Designing a minibinder against a high-potential iron-sulfur protein

The target is a high-potential iron-sulfur protein from Burkholderiales, or possibly one domain of it: MPMPPITRRRIVQIMPLLGAGLAGAQTQSLLQESDDEAKAVAYHADAAKVDPKKHAQYAKGQTCANCGLYAPDGDKPSGGCGLFYGKDVLAKAWCNAWVKKTG

The starting design is a 74-residue minibinder: SSEDEELWARAFREVKKLLPRFPPDVQERVLRKMEALPPEKAGRMERFRHSFAYVAEVGSPEAAEKAAAVYLPS

Backbone model:
């Protein structure tokens, strides 16, 4: 029995995804500077406040938004990070594990 | 528990498969920290495995040491 491309829609609708996923993203915890995980890598919620004398590896312009470990969440000001299971990070933040994107 | 031990061991093996992408000294330091994590904390080993997969794709030895600092004993 030929179905309309509902099957294709299901495959493509990994995407309905996004309606529900966006709602889900608002319930995820945001990493705090006071968290032990954050302290382990000197996470700063605002990269502009990083003291370059205390963090020699820091270069102006480095943020989670341009880090190789960052997973953006659409246009939101926060997203996932490969270092922090189960918590989001601010796109404008920085930590001492910052790595240049390849490619 | 035996479930914890199995999860710990599986996660440990998966990270060990990725370690050779890094310099030998980084491998040794990360491995030592992995061995120090008790099987009762298998969930932390699995979270480390998940994070380390991203780090291995990036290929930064410094990021590998930082991921270990987040999840594994000093």

The site is mostly loops. The binder's third helix lies against target Leu69, Gly82, Leu83, Tyr85 and Val99, while its fourth meets target Leu83 through Tyr85, Asn96, Ala97 and the helical residues Glu37 and Val41. Nothing here comes from an experiment: structures and outcomes alike are computed. Each candidate swaps binder residues in the working design, the best one so far.

1. Problem: Do Ser51 to Arg and Val55 to Thr, in helix 3, help or hurt binding? Solution: They are predicted to hurt badly. Ser51 hydrogen-bonds to the target's Gly82 backbone and touches Leu83. Arginine meets target Tyr85 instead, and the binder moves, perhaps for lack of room. Position 55 stays peripheral.

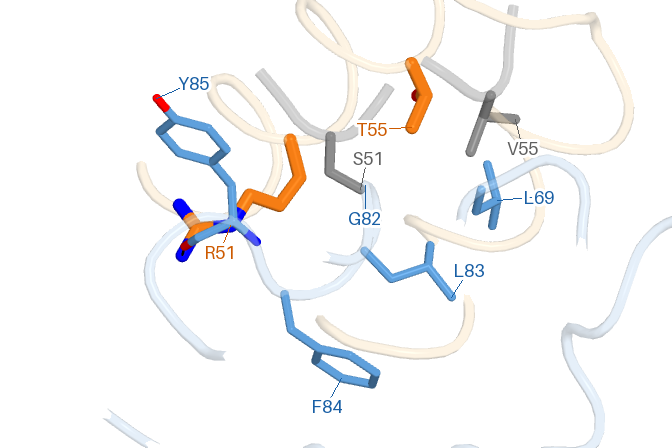
Ser51 to Arg and Val55 to Thr, with old side chains gray, new ones orange, and target residues including Gly82, Leu83 and Tyr85 blue. In every panel, a dashed line is a polar contact in that particular model; some don't hold up in repeat predictions, and the text doesn't count them.

2. Problem: What does Phe52 to Met, in helix 3, do to binding? Solution: It enhances predicted binding and joins the working design. Neither side chain keeps contact with the target, so the contacts don't explain the gain.

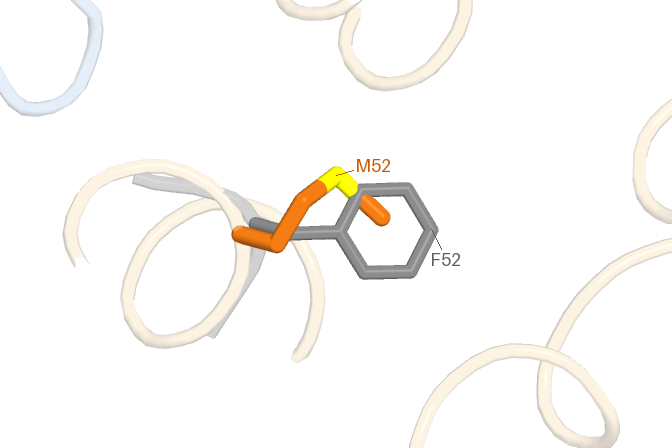
Phe52 to Met, with no target residue near enough to draw.

3. Problem: How would binding shift with Arg47 to Trp, in helix 3? Solution: It is expected to weaken. Both residues rest against target Tyr85, but the binder repositions and its Ser51 leaves target Leu83. The rigid ring may fit less easily than flexible arginine.

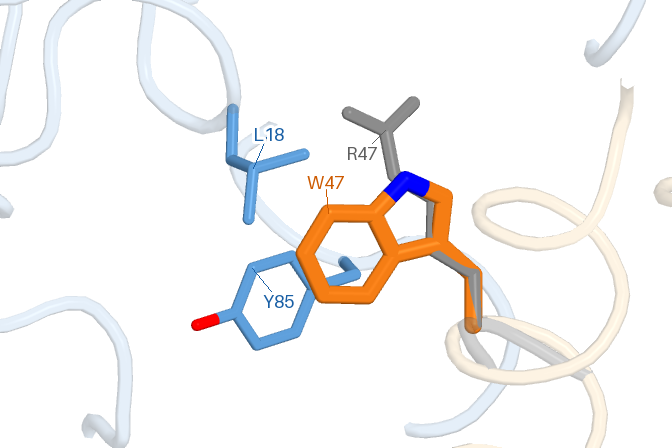
Arg47 to Trp near target Leu18 and Tyr85, with the old binder overlaid on the new pose.

4. Problem: Are Arg47 to Lys and Lys66 to Glu likely to reinforce the interaction? Solution: No, it is predicted to suffer greatly. Arg47 normally meets target Tyr85, and Lys66, in helix 4, meets target Asn96 and Ala97. This candidate cannot be placed reliably, so blaming the charge reversal would be a guess.

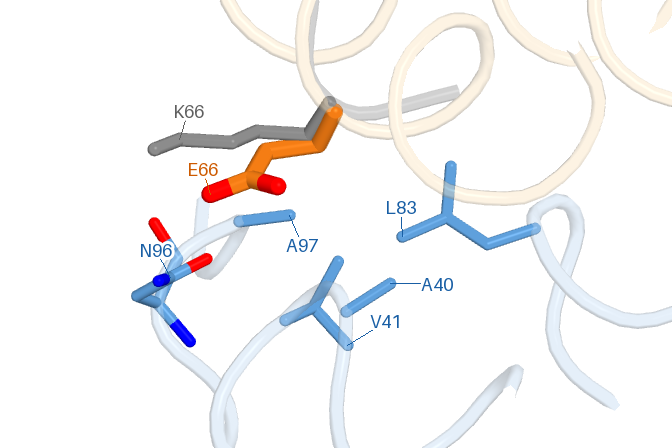
Lys66 to Glu, overlaid on the earlier pose, near target Val41, Asn96 and Ala97.

5. Problem: How is binding affected by His50 to Phe and Tyr54 to Phe, in helix 3? Solution: Very positively, by prediction, and both are kept. Phe50 retains target Tyr85 and adds Ile11, Ile14 and Met15; Phe54 retains target Gly82 and adds Ile6, Arg10, Ile11 and Ile14. Binder Arg49 now hydrogen-bonds to the target's Ile14 backbone, while binder Glu57 touches target Met3 and forms a salt bridge with Arg10. The less polar rings plausibly suit this largely greasy N-terminal stretch, though neither swap is tested alone.

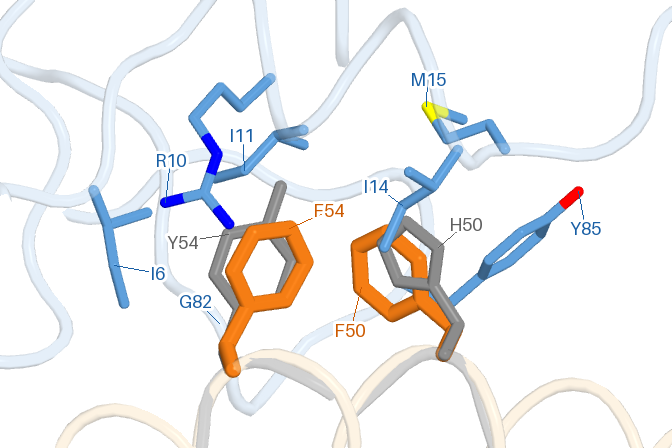
His50 to Phe and Tyr54 to Phe near target Ile11, Ile14 and Tyr85, with the old binder overlaid on the new pose.

6. Problem: True or false: Phe54 to Leu with Glu57 to Tyr, in helix 3, strengthens binding? Solution: False; predicted binding gets much weaker, with no dependable placement. Removing both the ring beside target Ile11 and the charge paired with target Arg10 may be responsible.

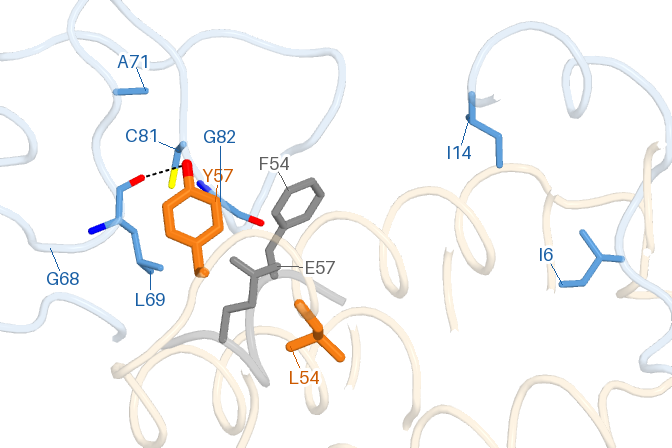
Phe54 to Leu and Glu57 to Tyr near target Ile6, Ile14 and Gly82.

7. Problem: Do Phe50 to Val and Phe54 to Met help or hurt? Solution: They hurt predicted binding. Val50 keeps only target Tyr85, and Met54 only target Gly82, while binder Arg49 loses its hydrogen bond. Both replacements are hydrophobic, suggesting that ring size or shape matters too.

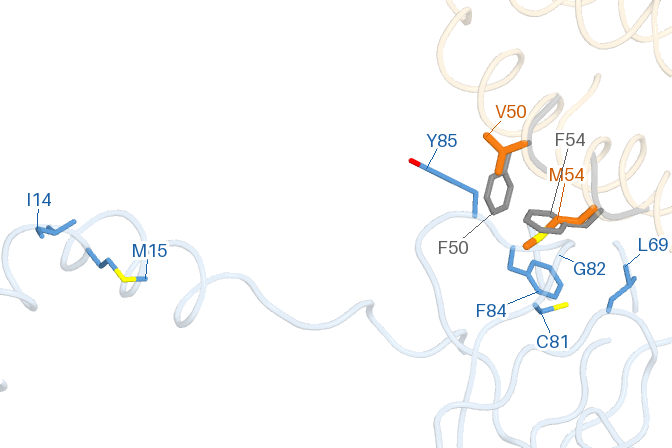
Phe50 to Val and Phe54 to Met near target Ile14, Gly82 and Tyr85.

8. Problem: What do Glu46 to Phe and Glu57 to Thr, in helix 3, do to binding? Solution: They sharply impair it in the model. Position 46 trades a glancing contact with target Pro16 for one with Tyr85. Thr57 loses target Met3 and the Arg10 salt bridge, and binder Phe50 loses target Ile11 and Ile14. New contacts from helix 4 apparently cannot compensate.

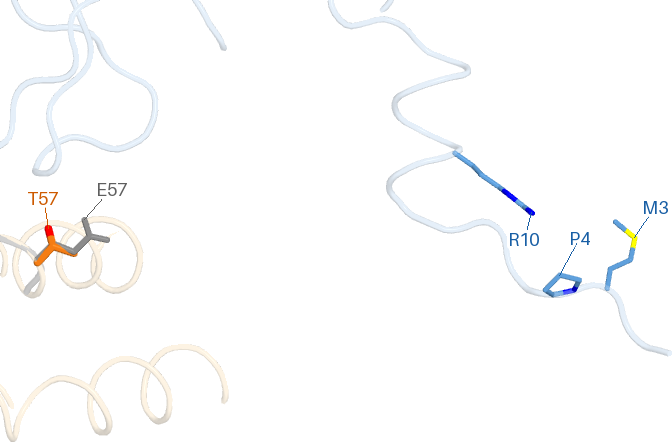
Glu57 to Thr near target Met3, Pro4 and Arg10.

9. Problem: How would binding shift with Glu62 to Asn and Val70 to Ile, in helix 4? Solution: It is expected to strengthen, and both carry forward. Glu62 has no lasting partner, whereas Asn62 hydrogen-bonds to the target's Asn96 backbone. Ile70, one carbon larger than valine, keeps target Glu37 and adds hydrophobic Val41, Leu83 and Phe84. Together these seem to outweigh lost contacts with target Ile14 and Met15.

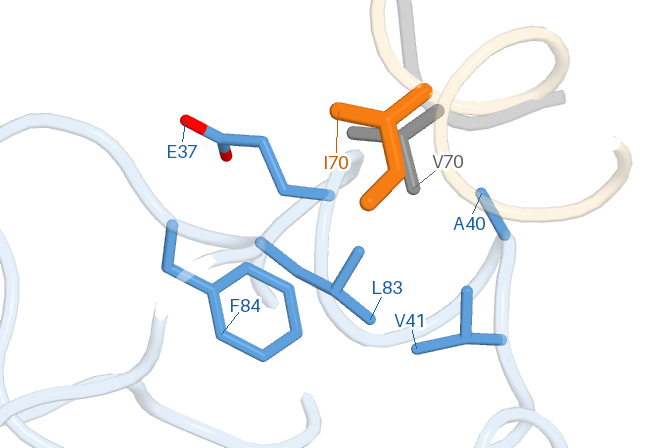
Val70 to Ile near target Glu37, Val41, Leu83 and Phe84.

10. Problem: Are Val55 to Leu and Asn62 to Gln likely to reinforce the interaction? Solution: No, the model finds it severely undermined. Position 55 still only grazes target Leu69 and Leu83. Gln62, possibly too long, loses the hydrogen bond to target Asn96. The binder shifts, and its Val58 leaves target Gly68, Leu69 and Val99.

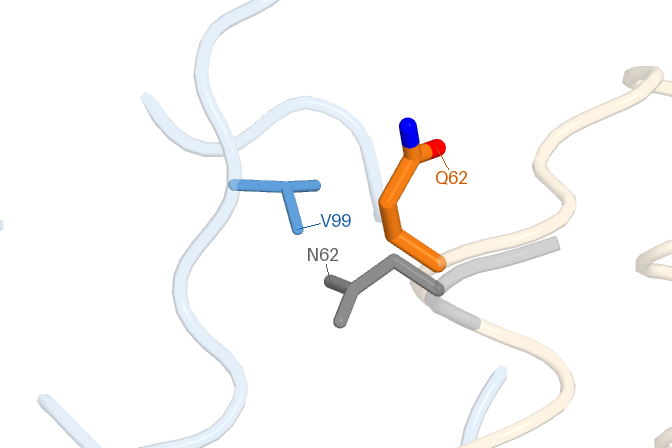
Asn62 to Gln near target Val99, with the old binder overlaid on the new pose.

11. Problem: How is binding affected by Ala67 to Ile, in helix 4? Solution: Very negatively, by prediction. Isoleucine presses against target Leu83, which alanine only brushes, but binder Ile70 loses target Phe84, and binder Tyr71 loses its hydrogen bond to the target's Leu83 backbone. The added bulk may wedge these neighbours away.

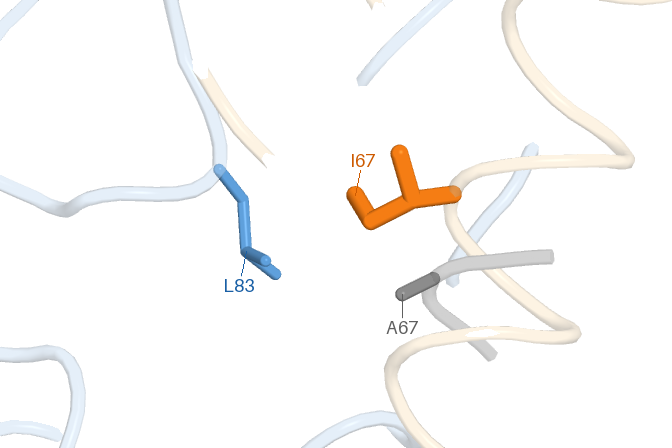
Ala67 to Ile beside target Leu83.

12. Problem: True or false: Lys17 to Ile strengthens binding? Solution: False; predicted binding is essentially unchanged, and the swap is not kept. This helix 1 position has no persistent target contact either way.

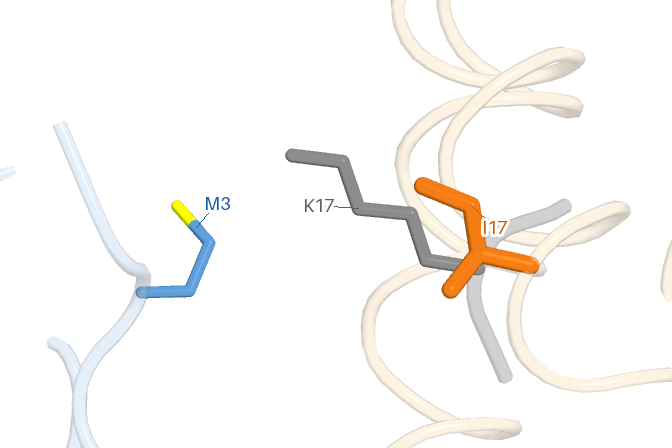
Lys17 to Ile, shown with target Met3.

13. Problem: Do Glu14 to Asp and Phe54 to Met help or hurt? Solution: They are predicted to hurt considerably. Binder position 14, in helix 1, stays off the interface. Met54 keeps target Gly82 but loses Ile11, making the missing ring the likelier, though unproven, cause.

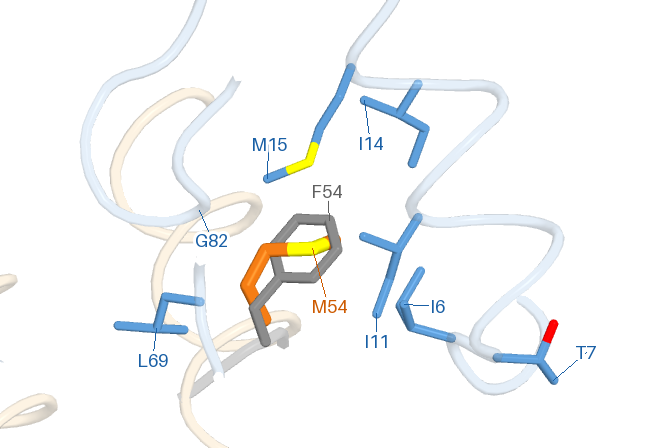
Phe54 to Met near target Ile11, Ile14 and Gly82.

14. Problem: What do Val55 to Met and Ser60 to Thr do to binding? Solution: They greatly impair modelled binding. Val55 skims target Leu69 and Leu83, and Ser60, in a loop, sits against target Val99. Larger residues may crowd these spots, but the new pose is too uncertain to tell.

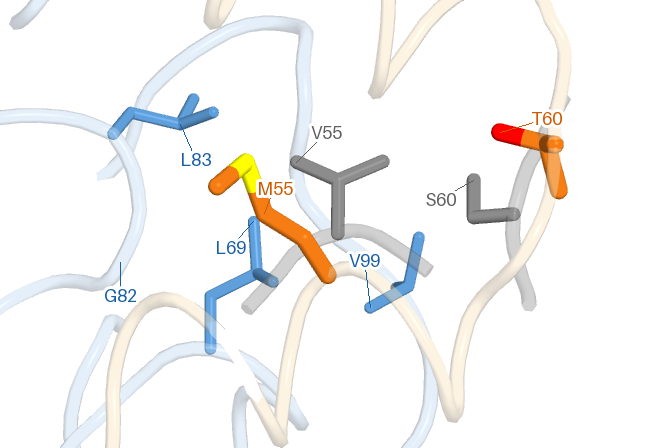
Val55 to Met and Ser60 to Thr near target Leu69, Leu83 and Val99.

15. Problem: How would binding shift with Arg47 to Tyr and Ile70 to Phe? Solution: It is expected to weaken drastically, and no trustworthy pose emerges. Phenylalanine may overfill isoleucine's space by target Val41 and Phe84, or tyrosine may replace arginine poorly against target Tyr85.

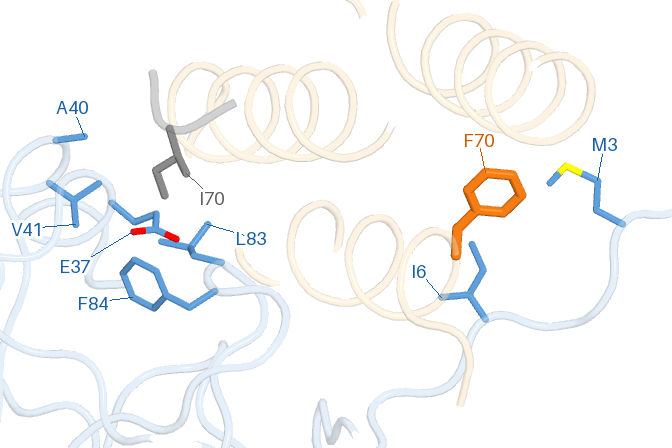
Ile70 to Phe, overlaid on the earlier pose, near target Glu37, Val41 and Phe84.

16. Problem: Is Arg47 to Ser likely to reinforce the interaction? Solution: No, predicted binding falls steeply. Serine hardly reaches target Tyr85 and the binder moves, suggesting that arginine's long, positively charged side chain steadies it against that ring.

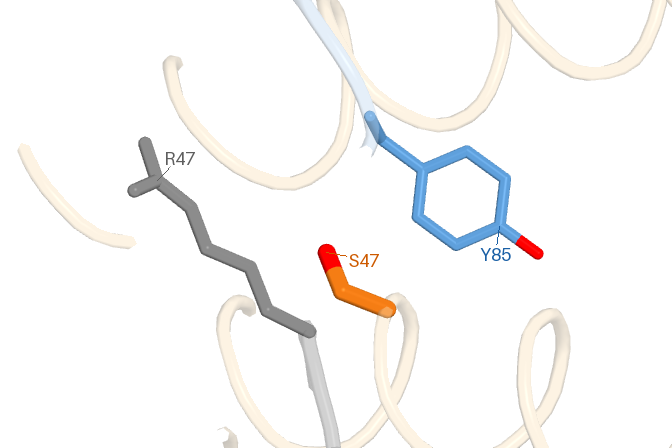
Arg47 to Ser beside target Tyr85.

The best design is candidate 9, carrying His50 to Phe, Phe52 to Met, Tyr54 to Phe, Glu62 to Asn and Val70 to Ile. It is predicted to bind far better than the start, with a confidently modelled interface.

Its sequence is: SSEDEELWARAFREVKKLLPRFPPDVQERVLRKMEALPPEKAGRMERFRFSMAFVAEVGSPNAAEKAAAIYLPS

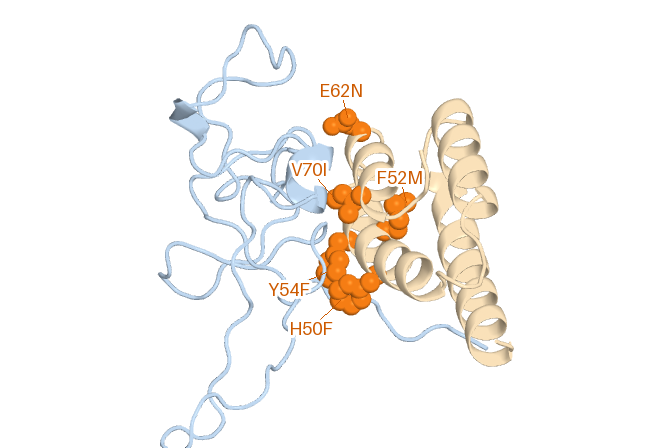
The final complex, with the target pale blue, the binder pale orange and side chains changed from the start as orange spheres.

So what does this target want? On binder helix 3, the predictions favor arginine at 47 against target Tyr85, serine at 51 bonding to the target's Gly82 backbone, and phenylalanines at 50 and 54 reaching target Ile11. Binder Val58 and Ser60 cover target Val99. Methionine is preferred at 52 for reasons the contacts leave open, and both candidates that replace Glu57, each alongside another swap, fare poorly.

On helix 4, the predictions favor Asn62, bonding to the target's Asn96 backbone, together with Ile70 among target Val41, Leu83 and Phe84. Binder Lys66 lies along target Asn96 and Ala97, and binder Tyr71 bonds to the backbone of target Leu83 and Tyr85. The predictions argue against replacing Arg47 or enlarging Ala67. Less certainly, since the evidence comes from paired swaps, they also discourage removing the rings at 50 and 54, reversing the charge at 66, and adding bulk beyond the final residues at 51, 55, 60, 62 or 70.